A glutamate in a loop of the target, the SCP2 domain-containing protein from Myxococcus, faced the CDR3 of the starting nanobody, with helices and a short strand making up most of the surrounding site. Every structure and binding outcome described here was computed, not measured.

Target sequence: MSNTLATITPEHWARILSTVFGQVSQEPLCRPILASIGRIRFQLLLKDRPELSYWEEYLGDKVVPHLGIAEEFHVQAETTFAVFTGTLLRTLSLMEAAADEAYEIRGDTEALMRCANLLPYVMVTFSRVVGTELPPEQERRS

Starting nanobody: DVQLQASGGGSVQAGGSLRLSCVASQNILQFSLLGWYRQVPGSQRERVALIGLNDILYAGSVEGRFTISRDNAKNSIYLQMNNLKPEDSAVYYCRAKGNDSYWGQGTQVTVSS

Co-folded model of the target and the binder:
């Protein structure tokens, strides 16, 4: 049971990820973006909360999150949980975080750039889902 | 290895303009971040302008005066600098970041009052 992102359990985190990527996969505007990304395994390594690390399986028509570490990946981004969630909530600038080496990227950076086209939809959906699932007073103000 | 060649610096009076160029030895589409930094002797290198896939970011001190751009066919990025001020005087370095960061050798910009 979790009251904030900072205290989220792996089980609750997995449910949030499943809800977010499920909704993104069903969004008609995301369909051509997912097709252009194709088949990619994108791993998010969360070095301060390794139990929350996960990978995104892009299948051409949908994206499926998997809690844990993939045996193989095309591209990996490594960061902290606070930077990752701050980026998705847009409380931190992704470009500044990248420039300041807050993300370590390994692998196929051209694949990463294709996945980045989905990111605005992921950010909006993540913010909405977190606001519903973890609604402390500060997170619910407009 | 990736090599970056910066050029276009020089001396100019305050209010003037310069255009910096940076040519990469490899395809710049492989880089998630390209940009310009500057350094005054005795100080840390500071961010001036960054360009990514869909975003551009400027330091507050240069916003509205400087414009970063890229030409993928020429493997180049540019910095158009207008309304230059003495505090813009520095060595300007281009950066290309993918898995690692690569830096140009720098080009001096000197703005006299």
């Amino acid at each position: 049971m979790s009251n904030t992102l900072a205290t989220i359990t792996p089980e609750h985190w997995a449910r949030i990820l499943s809800t977010v990527f499920g909704q993104v996969s069903q969004e008609p505007l995301c369909r051509p973006i997912l097709a252009s990304i194709g088949r990619i395994r994108f791993q998010l390594l969360l070095k301060d909360r390794p139990e929350l690390s996960y990978w995104e399986e892009y299948l051409g028509d949908k994206v499926v999150p998997h809690l844990g570490i993939a045996e193989e990946f095309h591209v990996q981004a490594e960061t902290t949980f606070a930077v990752f969630t701050g980026t998705l909530l847009r409380t931190l600038s992704l470009m500044e975080a990248a420039a300041d080496e807050a993300y370590e990227i390994r692998g196929d950076t051209e694949a990463l750039m294709r996945c980045a086209n989905l990111l605005p939809y992921v950010m909006v959906t993540f913010s909405r889902v977190v606001g519903t699932e973890l609604p402390p007073e500060q997170e619910r103000r407009s | 290895d990736v090599q970056l060649q910066a050029s276009g610096g020089g001396s100019v009076q305050a209010g003037g303009s310069l255009r910096l160029s940076c040519v990469a030895s490899q395809n710049i589409l492989q880089f998630s971040l390209l940009g310009w930094y500057r350094q005054v002797p005795g100080s840390q290198r500071e961010r001036v302008a960054l360009i990514g896939l869909n975003d551009i970011l400027y330091a507050g001190s240069v916003e509205g005066r400087f414009t970063i751009s890229r030409d993928n066919a020429k493997n180049s990025i540019y910095l158009q600098m207008n309304n230059l001020k003495p505090e813009d005087s520095a060595v300007y370095y281009c950066r290309a970041k993918g898995n690692d960061s690569y830096w140009g050798q720098g080009t001096q910009v000197t703005v006299s009052s």

Residues were numbered sequentially along each chain, not by an antibody scheme. All mutations were in the binder, and each step began from the parent, the best design so far.

Step 1 combined S32L, R95K and N99Y. In CDR1, S32 grazed target M113. In CDR3, R95 formed a salt bridge with target E101 and a hydrogen bond to the A99 backbone, while binder N99 lay against target R106. The variant was predicted to perform worse than the parent. L32 reached target L112 and M113, K95 kept the arginine's polar contacts, and Y99 added target G107 and T109. These contacts did not explain the decline, and no single mutation could be blamed.

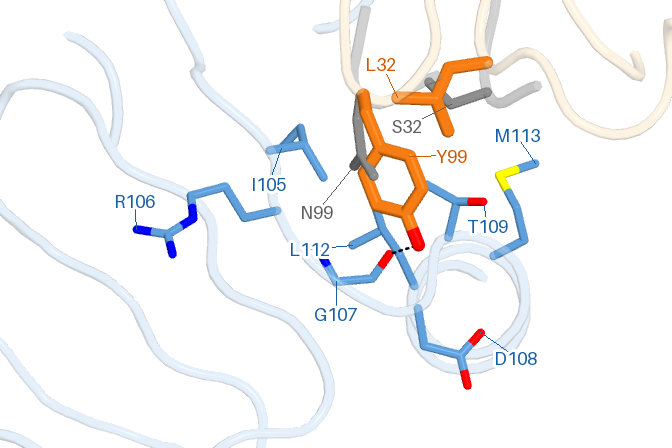
N99Y and S32L near target R106, G107, T109, L112 and M113, with old side chains gray, new ones orange and target residues blue. These views use one predicted model apiece and draw its polar contacts as dashes; the text goes by what most predictions agree on, which may be fewer bonds.

Step 2 made K97R in CDR3, where the lysine had a salt bridge with target E101. With K97R applied, predicted binding was enhanced, and this became the parent. The arginine kept the bridge, packed against E101 and hydrogen-bonded to the target Y103 backbone. Its flat, polar end group probably fitted this loop better than the lysine's amine.

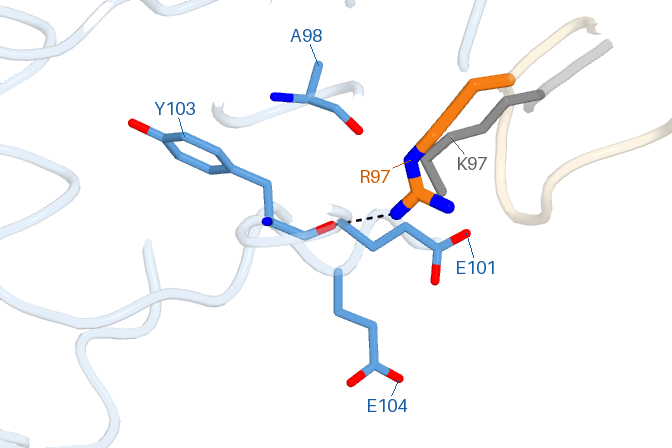
K97R beside target A98, E101 and Y103.

Step 3 combined Q30K, S32F and D55S. In CDR1, Q30 touched target T109 and E110, and S32 skimmed M113; in CDR2, D55 rested on target M95. The complex was predicted to form more readily, and all three mutations were carried forward. F32 settled against target I105, T109, L112 and M113, K30 kept a backbone hydrogen bond to T109, and S55 stayed on M95. Elsewhere, binder R47 gained a salt bridge to target E96 and binder N54 a hydrogen bond to target N117, while R97 lost its bridge. Covering a largely hydrophobic patch with a ring was a plausible benefit, though this step did not isolate it.

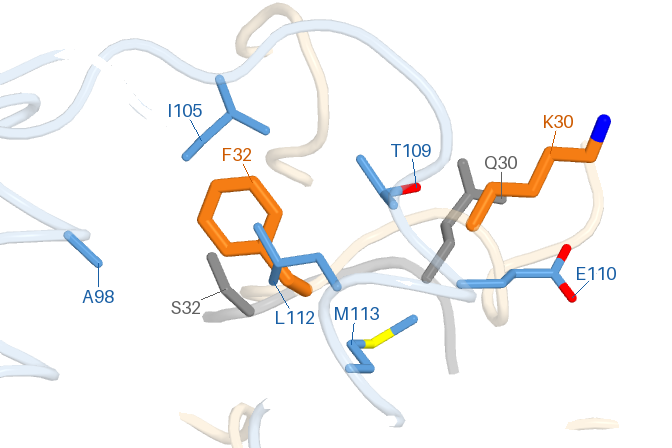
S32F and Q30K near target I105, T109, E110, L112 and M113.

Step 4 tried F31R, F32L and I51F. Binder F31 and I51 only brushed target M113 and M95, respectively, whereas F32 covered the hydrophobic patch. Against the target, the variant performed worse than the parent in the prediction. L32 scarcely reached target I105, L112 and M113, and the other two positions remained marginal. Leucine may have been too small, although its companions could also have contributed.

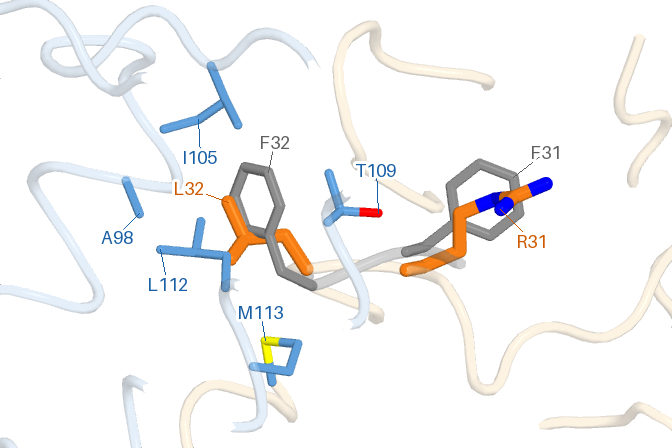
F32L and F31R near target I105, T109, L112 and M113.

Step 5 made L29F at a CDR1 leucine that hardly met target E110 and M113. With L29F applied, modelled binding was maintained, and the parent was kept. The ring made the same faint contacts, suggesting a position on the rim of the interface.

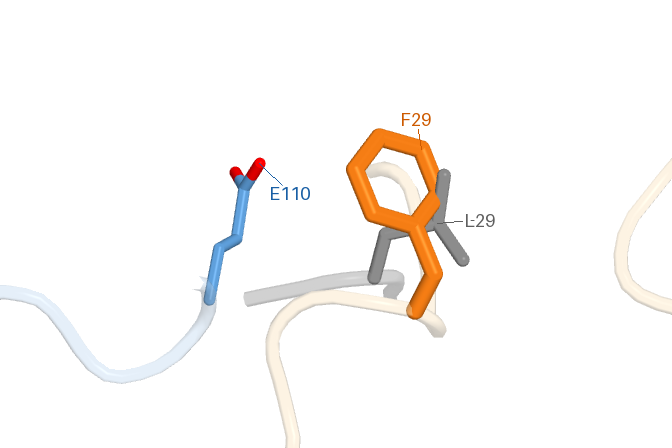
L29F beside target E110.

Step 6 combined F31Y, L57M and N99F. F31 grazed target M113, L57 in CDR2 lay on target M95 and E96, and N99 touched target R106 and hydrogen-bonded to the G107 backbone. Upon these mutations, the modelled complex formed far less readily. Y31 and M57 kept their predecessors' contacts. F99 spread over target I105, R106, G107 and T109 but could not make the hydrogen bond, and binder K30 and N54 lost theirs too. The ring may have crowded CDR1 near T109, but its effect was not separated from the others.

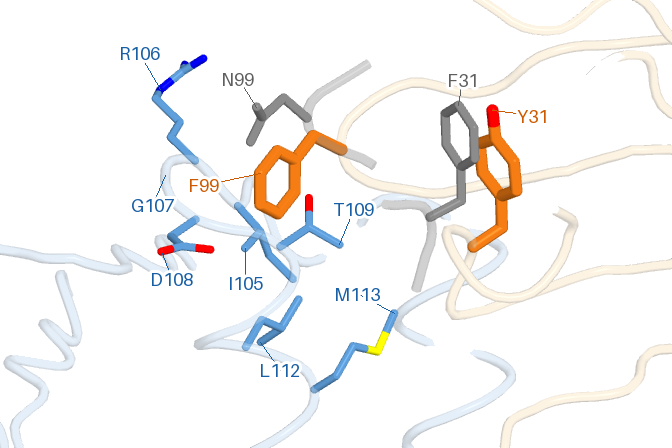
N99F and F31Y near target I105, R106, G107, T109 and M113.

Step 7 made S101Y in CDR3, where the parent's serine lightly touched target E101. The variant was predicted to perform far worse than the parent. The tyrosine packed against E101, while binder R97 lost its own packing there and binder N54 its bond to target N117. The bulky ring probably competed with the arginine for space.

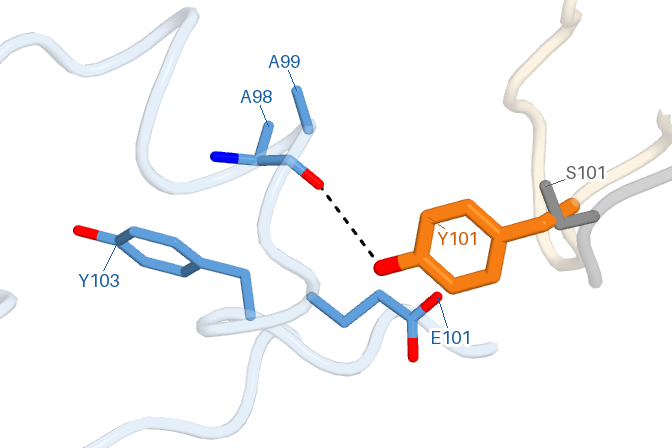
S101Y beside target A99, E101 and Y103.

Step 8 combined F32Y, N54M and N99Q. F32 sat on the hydrophobic patch, while N54 and N99 hydrogen-bonded to target N117 and the G107 backbone, respectively. With these applied, computed binding was greatly reduced. Y32 shifted toward target A98 and away from T109 and M113, M54 merely brushed target A116, and Q99 preserved the asparagine's contacts. The displaced ring and the lost N117 bond were both possible causes.

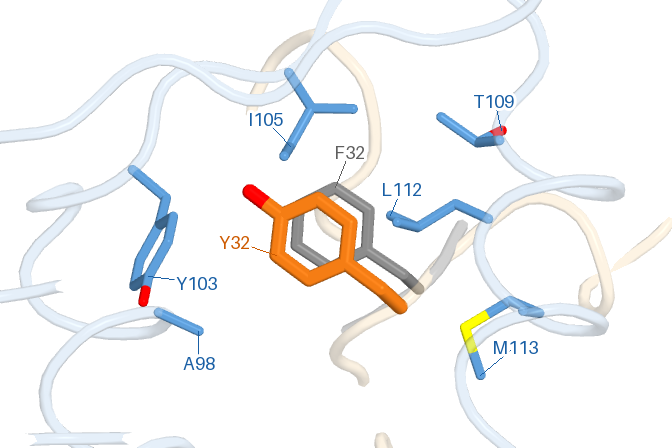
F32Y among target A98, I105, T109, L112 and M113.

Step 9 tried K30T, R95D and G98R. K30 had its backbone bond to target T109, R95 held target A99 and E101, and G98 in CDR3 skimmed target I105 and T109. The complex was expected to form far less readily. T30 kept the backbone bond, but neither D95 nor R98 found a lasting contact. Placing an acid near target E101 was probably costly, though the arginine at 98 might also have disturbed the loop.

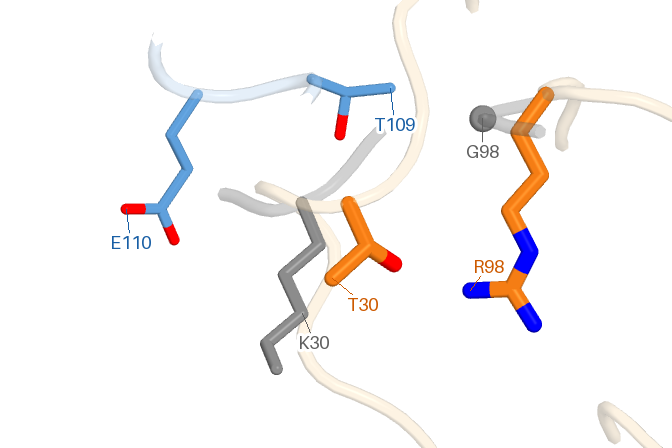
K30T and G98R near target T109 and E110.

Step 10 made R95N alone, replacing the arginine that engaged target E101 and the A99 backbone. Against the target, the variant was computed to perform worse than the parent. The short, neutral asparagine made no persistent contact, and binder R47 and R97 lost their links to target E96 and Y103, respectively. Reach and positive charge both seemed useful here.

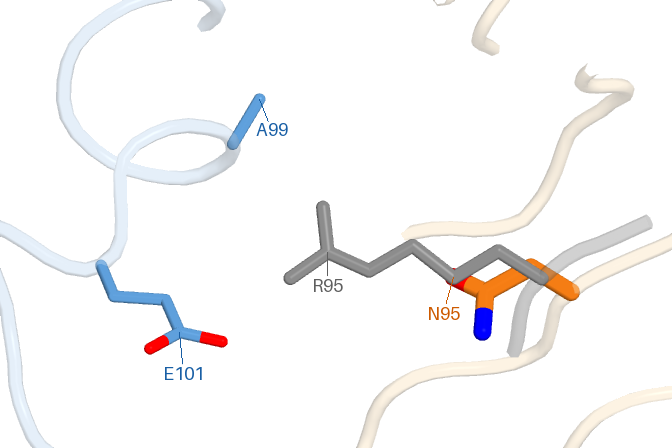
R95N beside target A99 and E101.

Step 11 made R97H. The arginine had leaned on target E101 and hydrogen-bonded to the backbones of A98 and Y103. With R97H applied, predicted binding was maintained, and the parent stayed. Histidine gave up those contacts and packed on target A99, while binder L33, L50 and L53 gained hydrophobic contacts. That packing may have offset the missing hydrogen bonds.

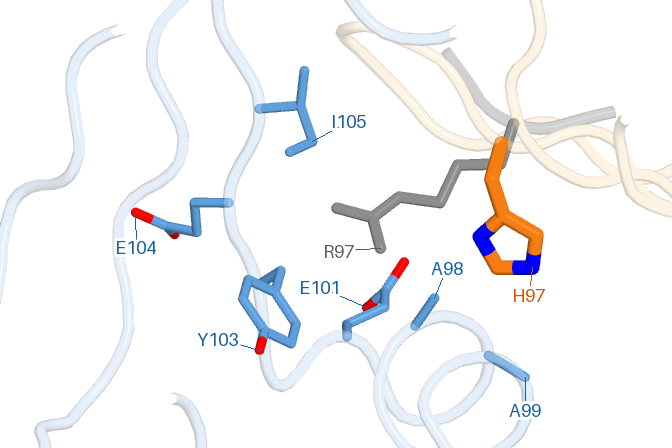
R97H near target A98, A99, E101 and Y103.

Step 12 made L29I, at the leucine bordering target E110 and M113. Upon L29I, the modelled complex formed about as readily, and the mutation was not kept. Isoleucine touched the target as lightly as leucine and phenylalanine had, again consistent with a peripheral position.

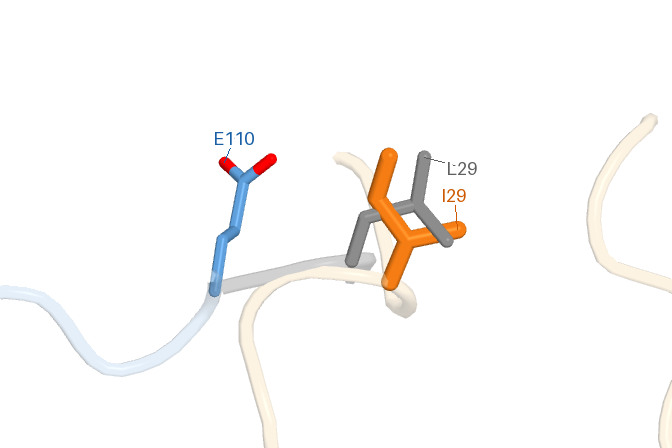
L29I beside target E110.

Step 13 made F32Y alone, altering the ring that covered target I105, T109, L112 and M113. The variant was predicted to perform worse than the parent. Tyrosine lost T109 but retained the rest, and binder R97 regained its salt bridge to target E101. The added hydroxyl was probably awkward to accommodate on such a nonpolar surface.

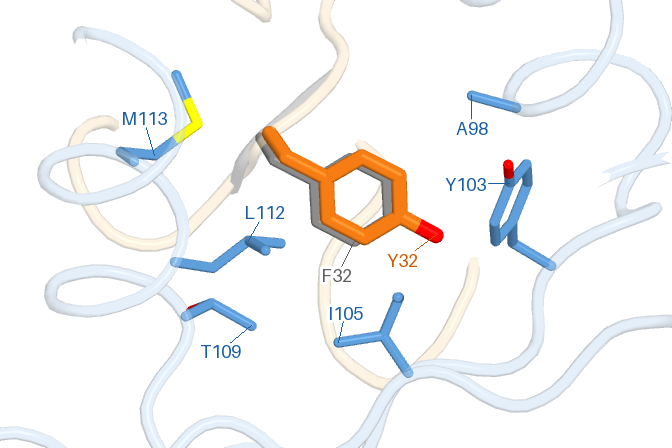
F32Y among target I105, T109, L112 and M113.

Step 14 made L50M in CDR2, where the leucine rested against target M95. With L50M applied, computed binding was maintained, leaving the parent unchanged. The methionine only grazed target M95 and A99, while binder L33 picked up target A98. These small shifts may have cancelled out.

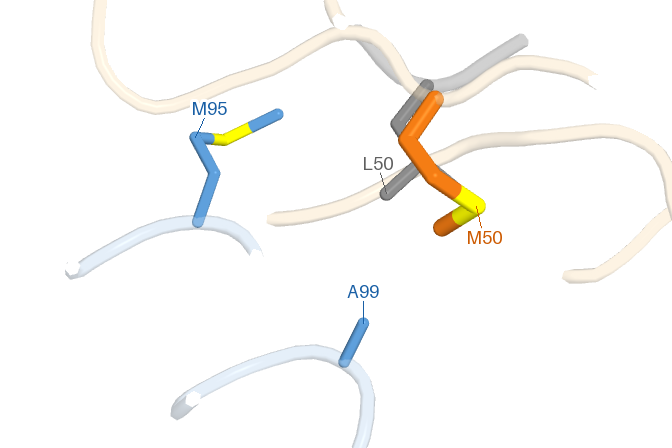
L50M beside target M95 and A99.

Step 15 made G98L, at the glycine that lightly touched target I105 and T109. Upon G98L, the complex was predicted to form less readily. Leucine packed on T109, but binder F32 lost its contact there and binder N99 its hydrogen bond to target G107. A large side chain seemed to unsettle its neighbours, either by crowding them or by changing the loop's shape.

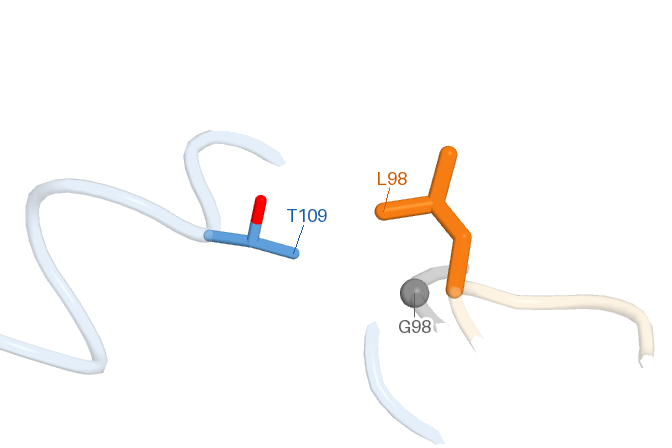
G98L beside target T109.

Step 16 made G52M, at a CDR2 glycine that lightly touched target M95. Against the target, the variant was predicted to perform better than the parent and replaced it. The methionine packed on target L94 and M95. Binder L53 and R95 gained packing on target M113 and A99, respectively, although binder L33 left M95. The flexible, nonpolar side chain likely filled space that glycine had left open against the helix.

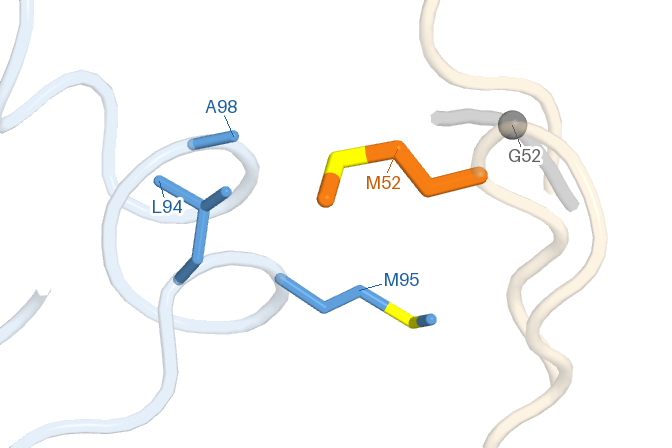
G52M beside target L94, M95 and A98.

The best design overall carried Q30K, S32F, G52M, D55S and K97R. It was predicted to bind far better than the starting nanobody, with a confidently modelled interface.

Final sequence: DVQLQASGGGSVQAGGSLRLSCVASQNILKFFLLGWYRQVPGSQRERVALIMLNSILYAGSVEGRFTISRDNAKNSIYLQMNNLKPEDSAVYYCRARGNDSYWGQGTQVTVSS

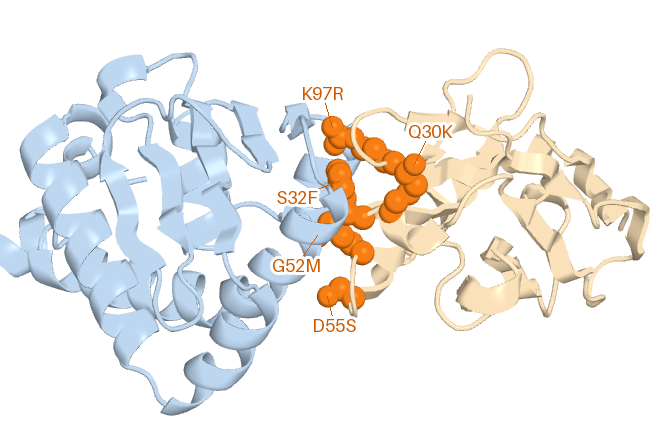
The whole final complex, with the target pale blue, the binder pale orange and the side chains that differ from the start as orange spheres.

The predictions favored a binder that covered the target's hydrophobic surfaces and met its acidic stretch with positive charge. Phenylalanine at binder position 32 suited target I105, T109, L112 and M113. Methionine at 52 covered target L94 and M95, supported on M95 by binder L50 and L57, while binder L53 lay on target M113 and A116. Framework R47 paired with target E96 and D100, and binder R95 with target E101. At 97, arginine was preferred to lysine, and histidine did about as well as arginine. Binder N99 supplied a hydrogen bond to the target G107 backbone, though its value was never tested alone, and position 29 tolerated both hydrophobic replacements.

The predictions disfavored tyrosine at 32, a short side chain without positive charge at 95, and added bulk at 98 or 101. Larger side chains were favored where they appeared to fill open hydrophobic space, and disfavored in CDR3 where they took over a neighbour's contacts.